Researcher: The target is a TIGR01741 family protein from Bacillales.

Target sequence: MKTEKMEELYGMIANYLNSIIPVGWKEVYLYAEIDDFSNETFFYFYPNDSSEPIYSLEVSKIYNLDKNQYMEKLFKLNDYVEKLREEFKNNNQPLWSNLTFELTSSGKFNIDYDYTDLDNCDYDDYERHVIWKYKKLNTLPDENNEFDKEIIEKYKKKR

Starting minibinder sequence: MIDIKKLKLPSLEGAMMRILYYVQEASDDMLEEIEELREKLKKEHGVEDLIYYNGKLYVLFDPN

Predicted structure:
């Protein structure tokens, strides 16, 4: 499905991600899980001269930003992603459970919708985040993070 | 009334990432309930903050 409202929302999400990130960046990867009861939205971005991604919930600490002002920006991002799901509802379309939005600094983007029933998934929301990061960012958990490493090993065995 | 079951409190044993998610609508006439719930969640469930912004409630987990 593709509507003018969806195209507007993609542009709003892209522009808003650019306004949230306090430094020059080359790539952004956004993930959202949404149902009728909750919305978890986060992103990682790559600074221009770094191969290491920065997690959206660490940005205010890393860059010494006002926590409350930064959190407000994340809440607005959450609202844009929620409106995208509402557009599917308003057009009587099946509702996805999660999405991935990829954006480059040149303005190229990609969006993938996934319809997996997360209530019957072998992984909980924390595990899904860890797996998504591994798959999309080609990154391994920190060497000292035994908890996340075990999640990845579990995922690899079931593939 | 705010339903704790809707908070989707994940297992945080050994988890190392902060998590933020939207929970539900709320209103200014619930501020005392929100304050009481915030203290309970911080004390009993490892929540860093319960944030009320623009008619909405968000939960922030910080395992550290």
């Amino acid at each position: 499905m593709k509507t003018e409202k969806m195209e507007e929302l993609y542009g709003m999400i892209a522009n808003y991600l650019n306004s949230i990130i306090p430094v020059g960046w080359k790539e952004v990867y956004l993930y959202a899980e949404i149902d009728d009861f909750s919305n978890e939205t986060f992103f990682y971005f790559y600074p221009n001269d770094s191969s290491e991604p920065i997690y959206s919930l660490e940005v205010s600490k890393i860059y010494n930003l006002d926590k409350n002002q930064y959190m407000e920006k994340l809440f607005k991002l959450n609202d844009y992603v929620e409106k995208l799901r509402e557009e599917f509802k308003n057009n009587n379309q099946p509702l996805w459970s999660n999405l991935t939005f990829e954006l480059t600094s040149s303005g190229k983007f990609n969006i993938d919708y996934d319809y997996t029933d997360l209530d019957n998934c072998d992984y909980d929301d924390y595990e899904r985040h860890v797996i998504w990061k591994y798959k999309k960012l080609n990154t391994l958990p920190d060497e000292n993070n035994e908890f996340d490493k075990e999640i990845i090993e579990k995922y690899k065995k079931k593939r | 009334m705010i339903d704790i079951k809707k908070l989707k409190l994940p297992s945080l044993e050994g988890a190392m990432m902060r998590i933020l998610y939207y929970v539900q609508e709320a209103s200014d006439d619930m501020l005392e309930e929100i304050e009481e719930l915030r203290e309970k969640l911080k004390k009993e469930h490892g929540v860093e903050d319960l944030i009320y912004y623009n008619g909405k409630l968000y939960v922030l987990f910080d395992p550290n």

Modeller: All structures are computed, and each change in binding reflects how a prediction model rates the interface, not a measurement.

Researcher: What happens with K to E at position 8 and E to L at position 13 of the binder?

Modeller: The variant scores far below the starting design, which remains the baseline. Both are loop positions: K8 forms a salt bridge with target D35, while E13 only grazes target F147. Glutamate might repel D35, but the variant has no reliable pose, and neither substitution can be blamed alone.

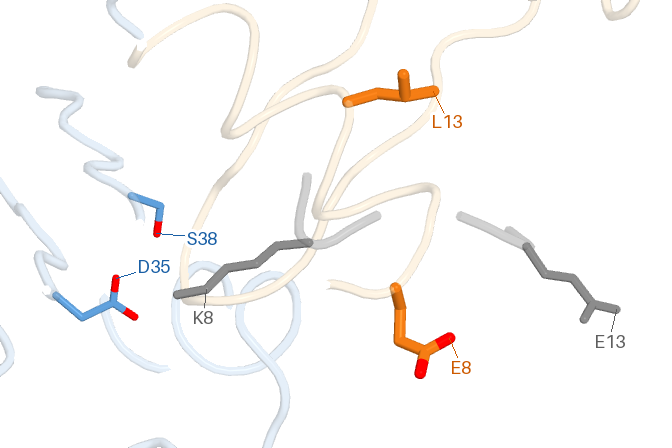
K to E at position 8 and E to L at position 13, overlaid on the earlier pose near target D35 and S38, with old side chains gray, new ones orange and target residues blue. The close-ups each come from a single predicted structure, whose polar contacts are dashed; the text goes by what most predictions agree on, which may be fewer bonds.

Researcher: And V to M at position 23, in the first strand?

Modeller: Predicted affinity is much lower. V23 hardly touches target F37, and the methionine variant cannot be placed with confidence, so the contacts leave the drop unexplained.

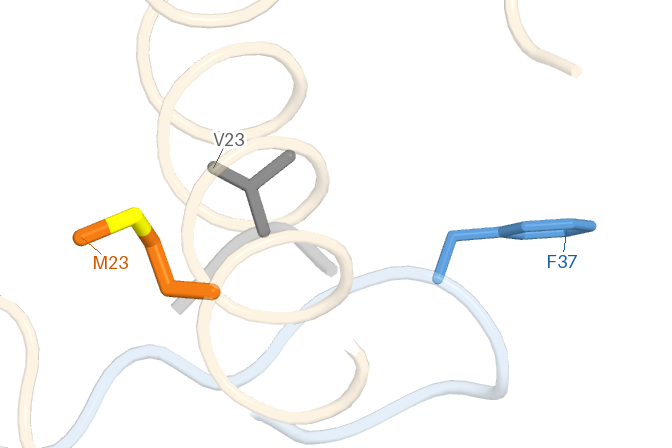
V to M at position 23, overlaid on the earlier pose beside target F37.

Researcher: What about Y to K at position 22, in the same strand?

Modeller: It scores far above the baseline and replaces it. Tyrosine rests against target S38 and N39. Lysine keeps the packing and backbone hydrogen bond with N39, gives up S38 and adds a salt bridge to target E82, which probably helps anchor the strand. Binder S11 also gains hydrogen bonds to target D124 and D125.

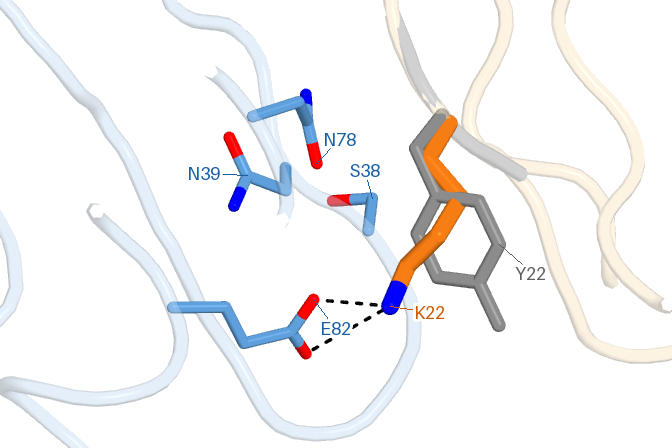
Y to K at position 22, with target S38, N39, N78 and E82.

Researcher: How about I to W at position 51 with Y to I at position 53, in the second strand?

Modeller: This pair scores below the baseline. Both positions still touch target F75. Tryptophan adds packing against target K67 and M71 and a hydrogen bond to N68, while isoleucine loses tyrosine's contact with target E72. That loss may outweigh the gains, though the two effects cannot be separated.

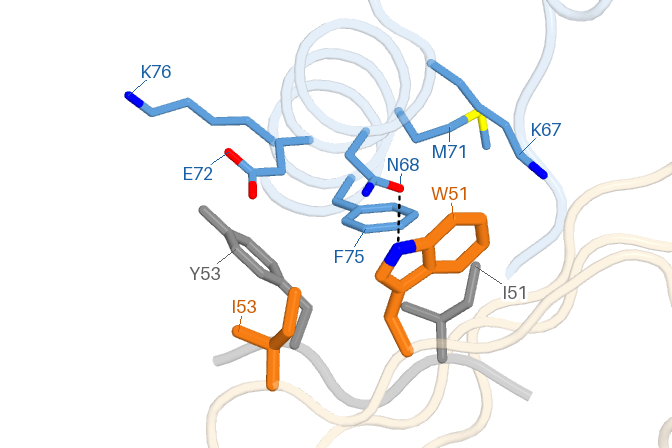
I to W at position 51 and Y to I at position 53, with target K67, N68, M71, E72 and F75.

Researcher: And P to A at position 10 with Q to G at position 24?

Modeller: Predicted affinity is higher, so both enter the baseline. Loop position 10 loses its faint contact with target D125, while strand position 24 still just brushes target F37. Binder M16 gains packing against target F147, but binder K8 loses its bridge to D35 and S11 its hydrogen bonds. These mixed changes do not clearly explain the gain.

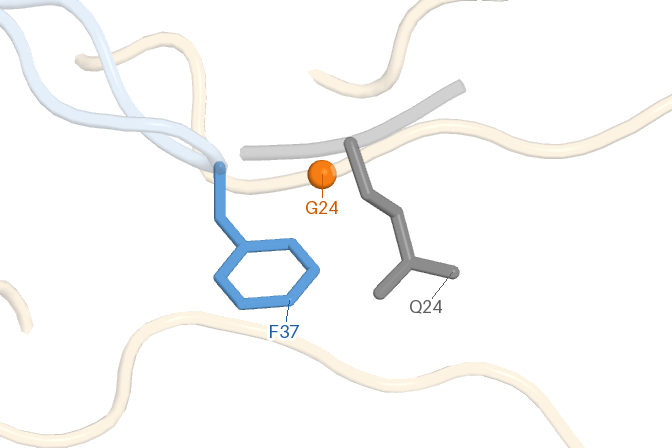
Q to G at position 24, beside target F37.

Researcher: What does Y to Q at position 58 do, in the third strand?

Modeller: It scores far below the baseline. Y58 lies against target F75, and with glutamine no dependable pose emerges. A flexible polar amide is probably a poor replacement for tyrosine against that ring.

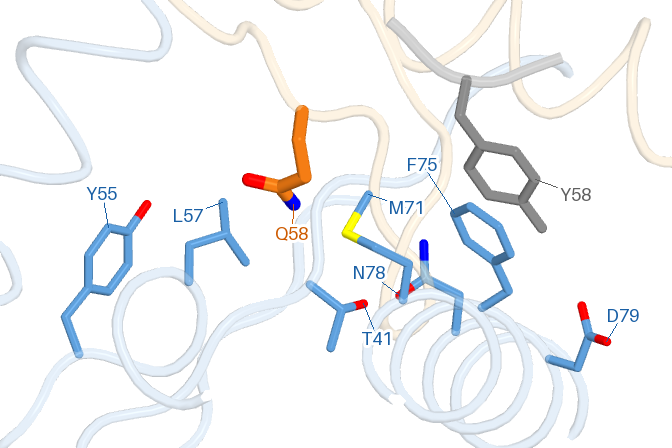
Y to Q at position 58, overlaid on the earlier pose near target M71, F75, N78 and D79.

Researcher: And K to L at position 56, in that strand too?

Modeller: Predicted affinity is far lower. K56 forms a salt bridge with target D79, which leucine cannot supply. Losing that pairing is a plausible cause, although the variant's placement is uncertain.

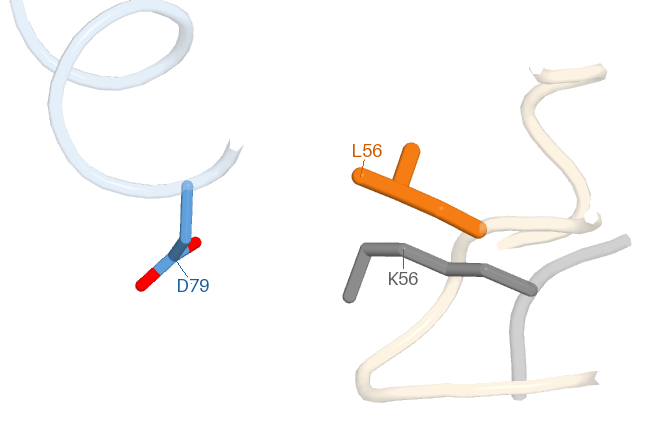
K to L at position 56, with target D79.

Researcher: What about K to H at position 8 together with Y to Q at position 58?

Modeller: The combination scores far below the baseline, with no trustworthy pose. In the baseline, K8 bridges to target E33 and D125, and Y58 meets target F75. Glutamine at 58 causes a large drop by itself, so this says little about histidine.

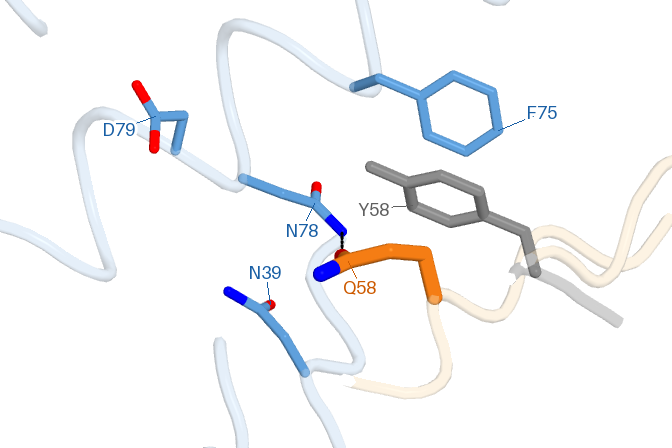
Y to Q at position 58, with target N39, F75, N78 and D79.

Researcher: How does Y to K at position 53 fare?

Modeller: Its predicted affinity is much lower. Tyrosine's packing against target E72 and F75 gives way to a salt bridge with E72. The binder shifts, and its S11 and M16 lose packing against target D124 and F147, respectively. A charge pair apparently cannot replace a ring that spans both E72 and F75.

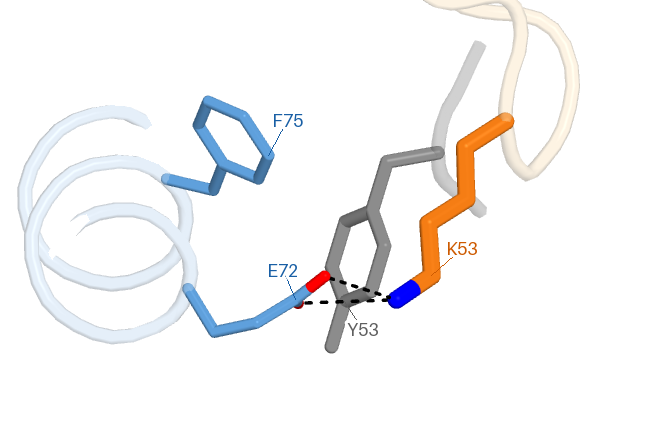
Y to K at position 53, with target E72 and F75.

Researcher: And Y to H at position 21, in the first strand?

Modeller: That scores far below the baseline. Y21 sits against target E40, and the smaller histidine may cover that surface less well, but the pose is too uncertain to tell.

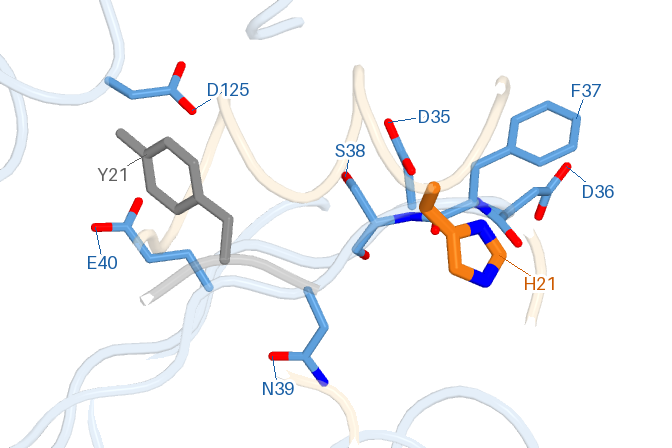
Y to H at position 21, overlaid on the earlier pose near target S38, N39, E40 and D125.

Researcher: What about S to E at position 11 with Y to F at position 58?

Modeller: Predicted affinity is far lower, and the variant has no clear placement. Loop residue S11 nestles against target D124 and D125, which could repel glutamate. Phenylalanine keeps a ring for target F75 but lacks tyrosine's hydroxyl. Either substitution could be responsible.

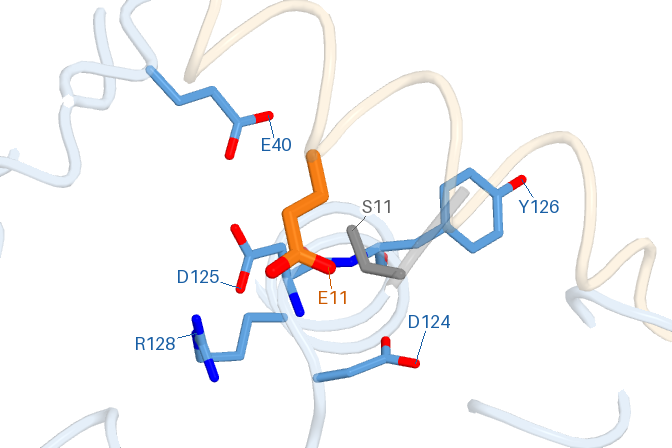
S to E at position 11, overlaid on the earlier pose near target D124, D125 and Y126.

Researcher: And K to N at position 5 with S to Y at position 11?

Modeller: The variant scores far below the baseline. Loop position 5 loses its salt bridge to target D35, and position 11 trades target D124 and D125 for F147. Despite some new packing elsewhere, binder A15 loses its packing against target Y126, and binder M16 its backbone hydrogen bond there. The loop seems to rearrange, though neither substitution is isolated.

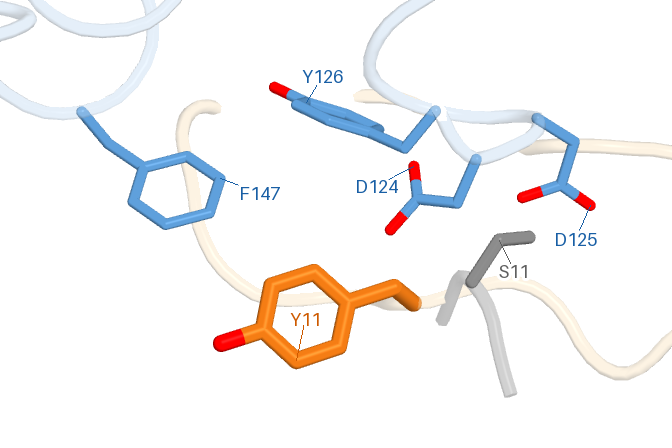
S to Y at position 11, with target D124, D125, Y126 and F147.

Researcher: What happens with L to P at position 20?

Modeller: Predicted affinity is much lower. From the first strand, L20 reaches a hydrophobic patch of target L57, M71, L74 and F75. The variant has no reliable pose; proline, shorter and lacking a backbone NH, probably both underfills the patch and distorts the strand.

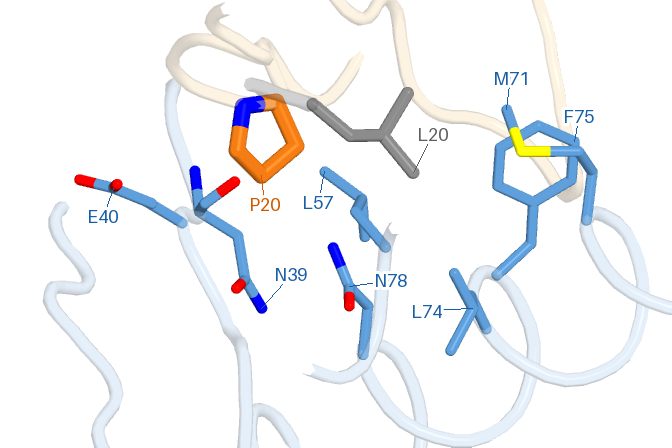
L to P at position 20, overlaid on the earlier pose near target L57, M71, L74 and F75.

Researcher: And E to I at position 13?

Modeller: It scores far below the baseline. E13 only skims target F147, and the variant cannot be positioned confidently, so the contacts offer no explanation.

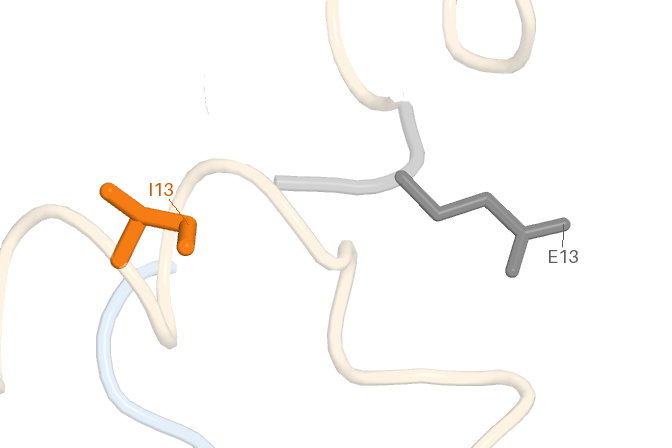
E to I at position 13, overlaid on the earlier pose, with no target residue close enough to draw.

Researcher: What about A to P at position 10?

Modeller: This scores above the baseline and is carried forward. Alanine has no stable target contact, and the restored proline only grazes target D125. However, binder K8 gains salt bridges to target D35 and D119, and binder S11 regains its hydrogen bond to D124. Proline's rigidity may hold the loop toward these acids. The earlier paired gain therefore appears to come from glycine at 24.

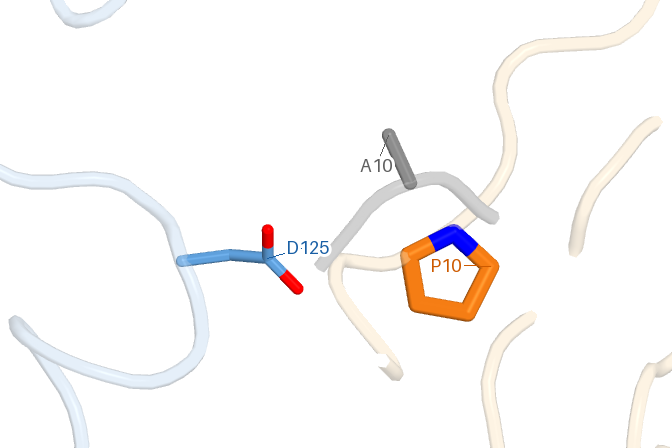
A to P at position 10 near target D125, with the old binder overlaid on the new pose.

Researcher: And Y to H at position 58?

Modeller: Predicted affinity is far lower, with no dependable pose. Histidine is aromatic, but it is smaller and more polar than tyrosine and, like glutamine, probably fits less well against target F75.

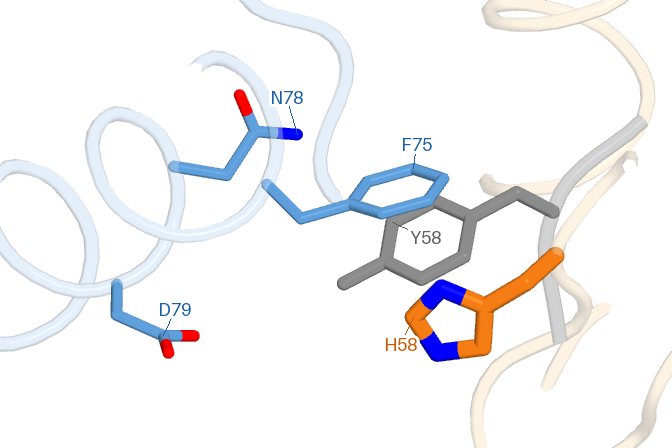
Y to H at position 58, with target F75, N78 and D79.

Researcher: How does A to I at position 15 fare?

Modeller: It scores below the baseline. Both side chains touch target Y126, but with isoleucine, neighbouring binder M16 loses target F147. The branched side chain may crowd the loop.

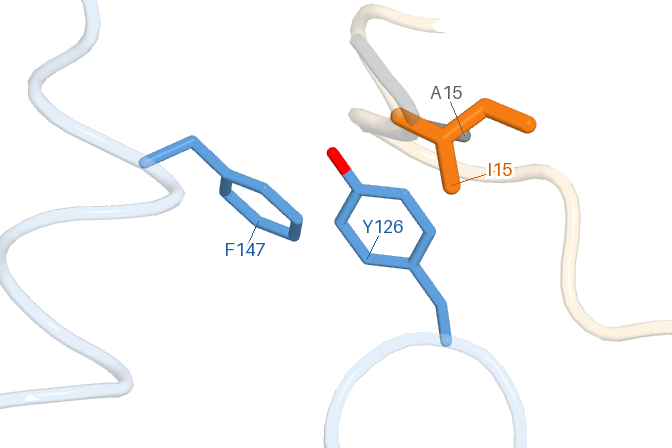
A to I at position 15, with target Y126 and F147.

Researcher: Which design ranks highest overall?

Modeller: The one with Y to K at position 22 and Q to G at position 24. It scores far above the start, and its interface is predicted with confidence.

Its sequence: MIDIKKLKLPSLEGAMMRILYKVGEASDDMLEEIEELREKLKKEHGVEDLIYYNGKLYVLFDPN

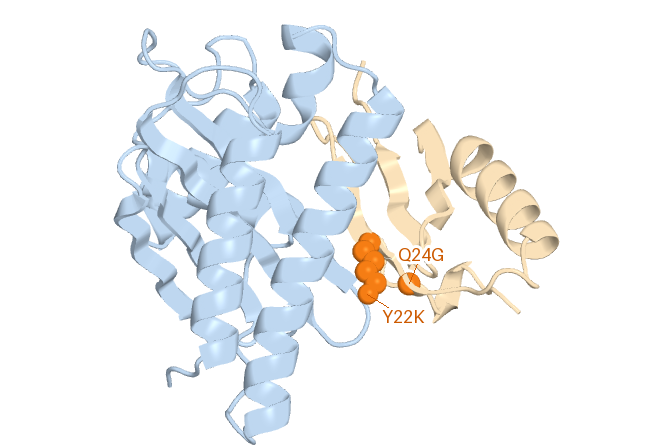
The whole final complex, with the target pale blue, the binder pale orange and side chains that differ from the start as orange spheres.

Researcher: What does this target want from a binder?

Modeller: The predictions favor hydrophobic packing around target F75, supplied by binder L20, I51, Y53 and Y58, with tyrosine preferred at 53 and 58. Alongside, the first strand pairs with the backbone of target N39 and sets binder Y21 against target E40.

Around that core, they favor lysines facing acids: binder K22 with target E82, K56 with D79 and, less certainly, K8 with D35 and D119. In the binder's loop, they favor proline at 10, alanine at 15 and probably serine at 11, with M16 against target Y126 and F147. Binder E13, V23 and G24 are also preferred, for reasons the contacts do not reveal.

The predictions argue against proline at 20, extra bulk at 15, removing the charge at 56, and trading the tyrosines at 21, 53 or 58 for smaller polar or charged residues, even when a new salt bridge results.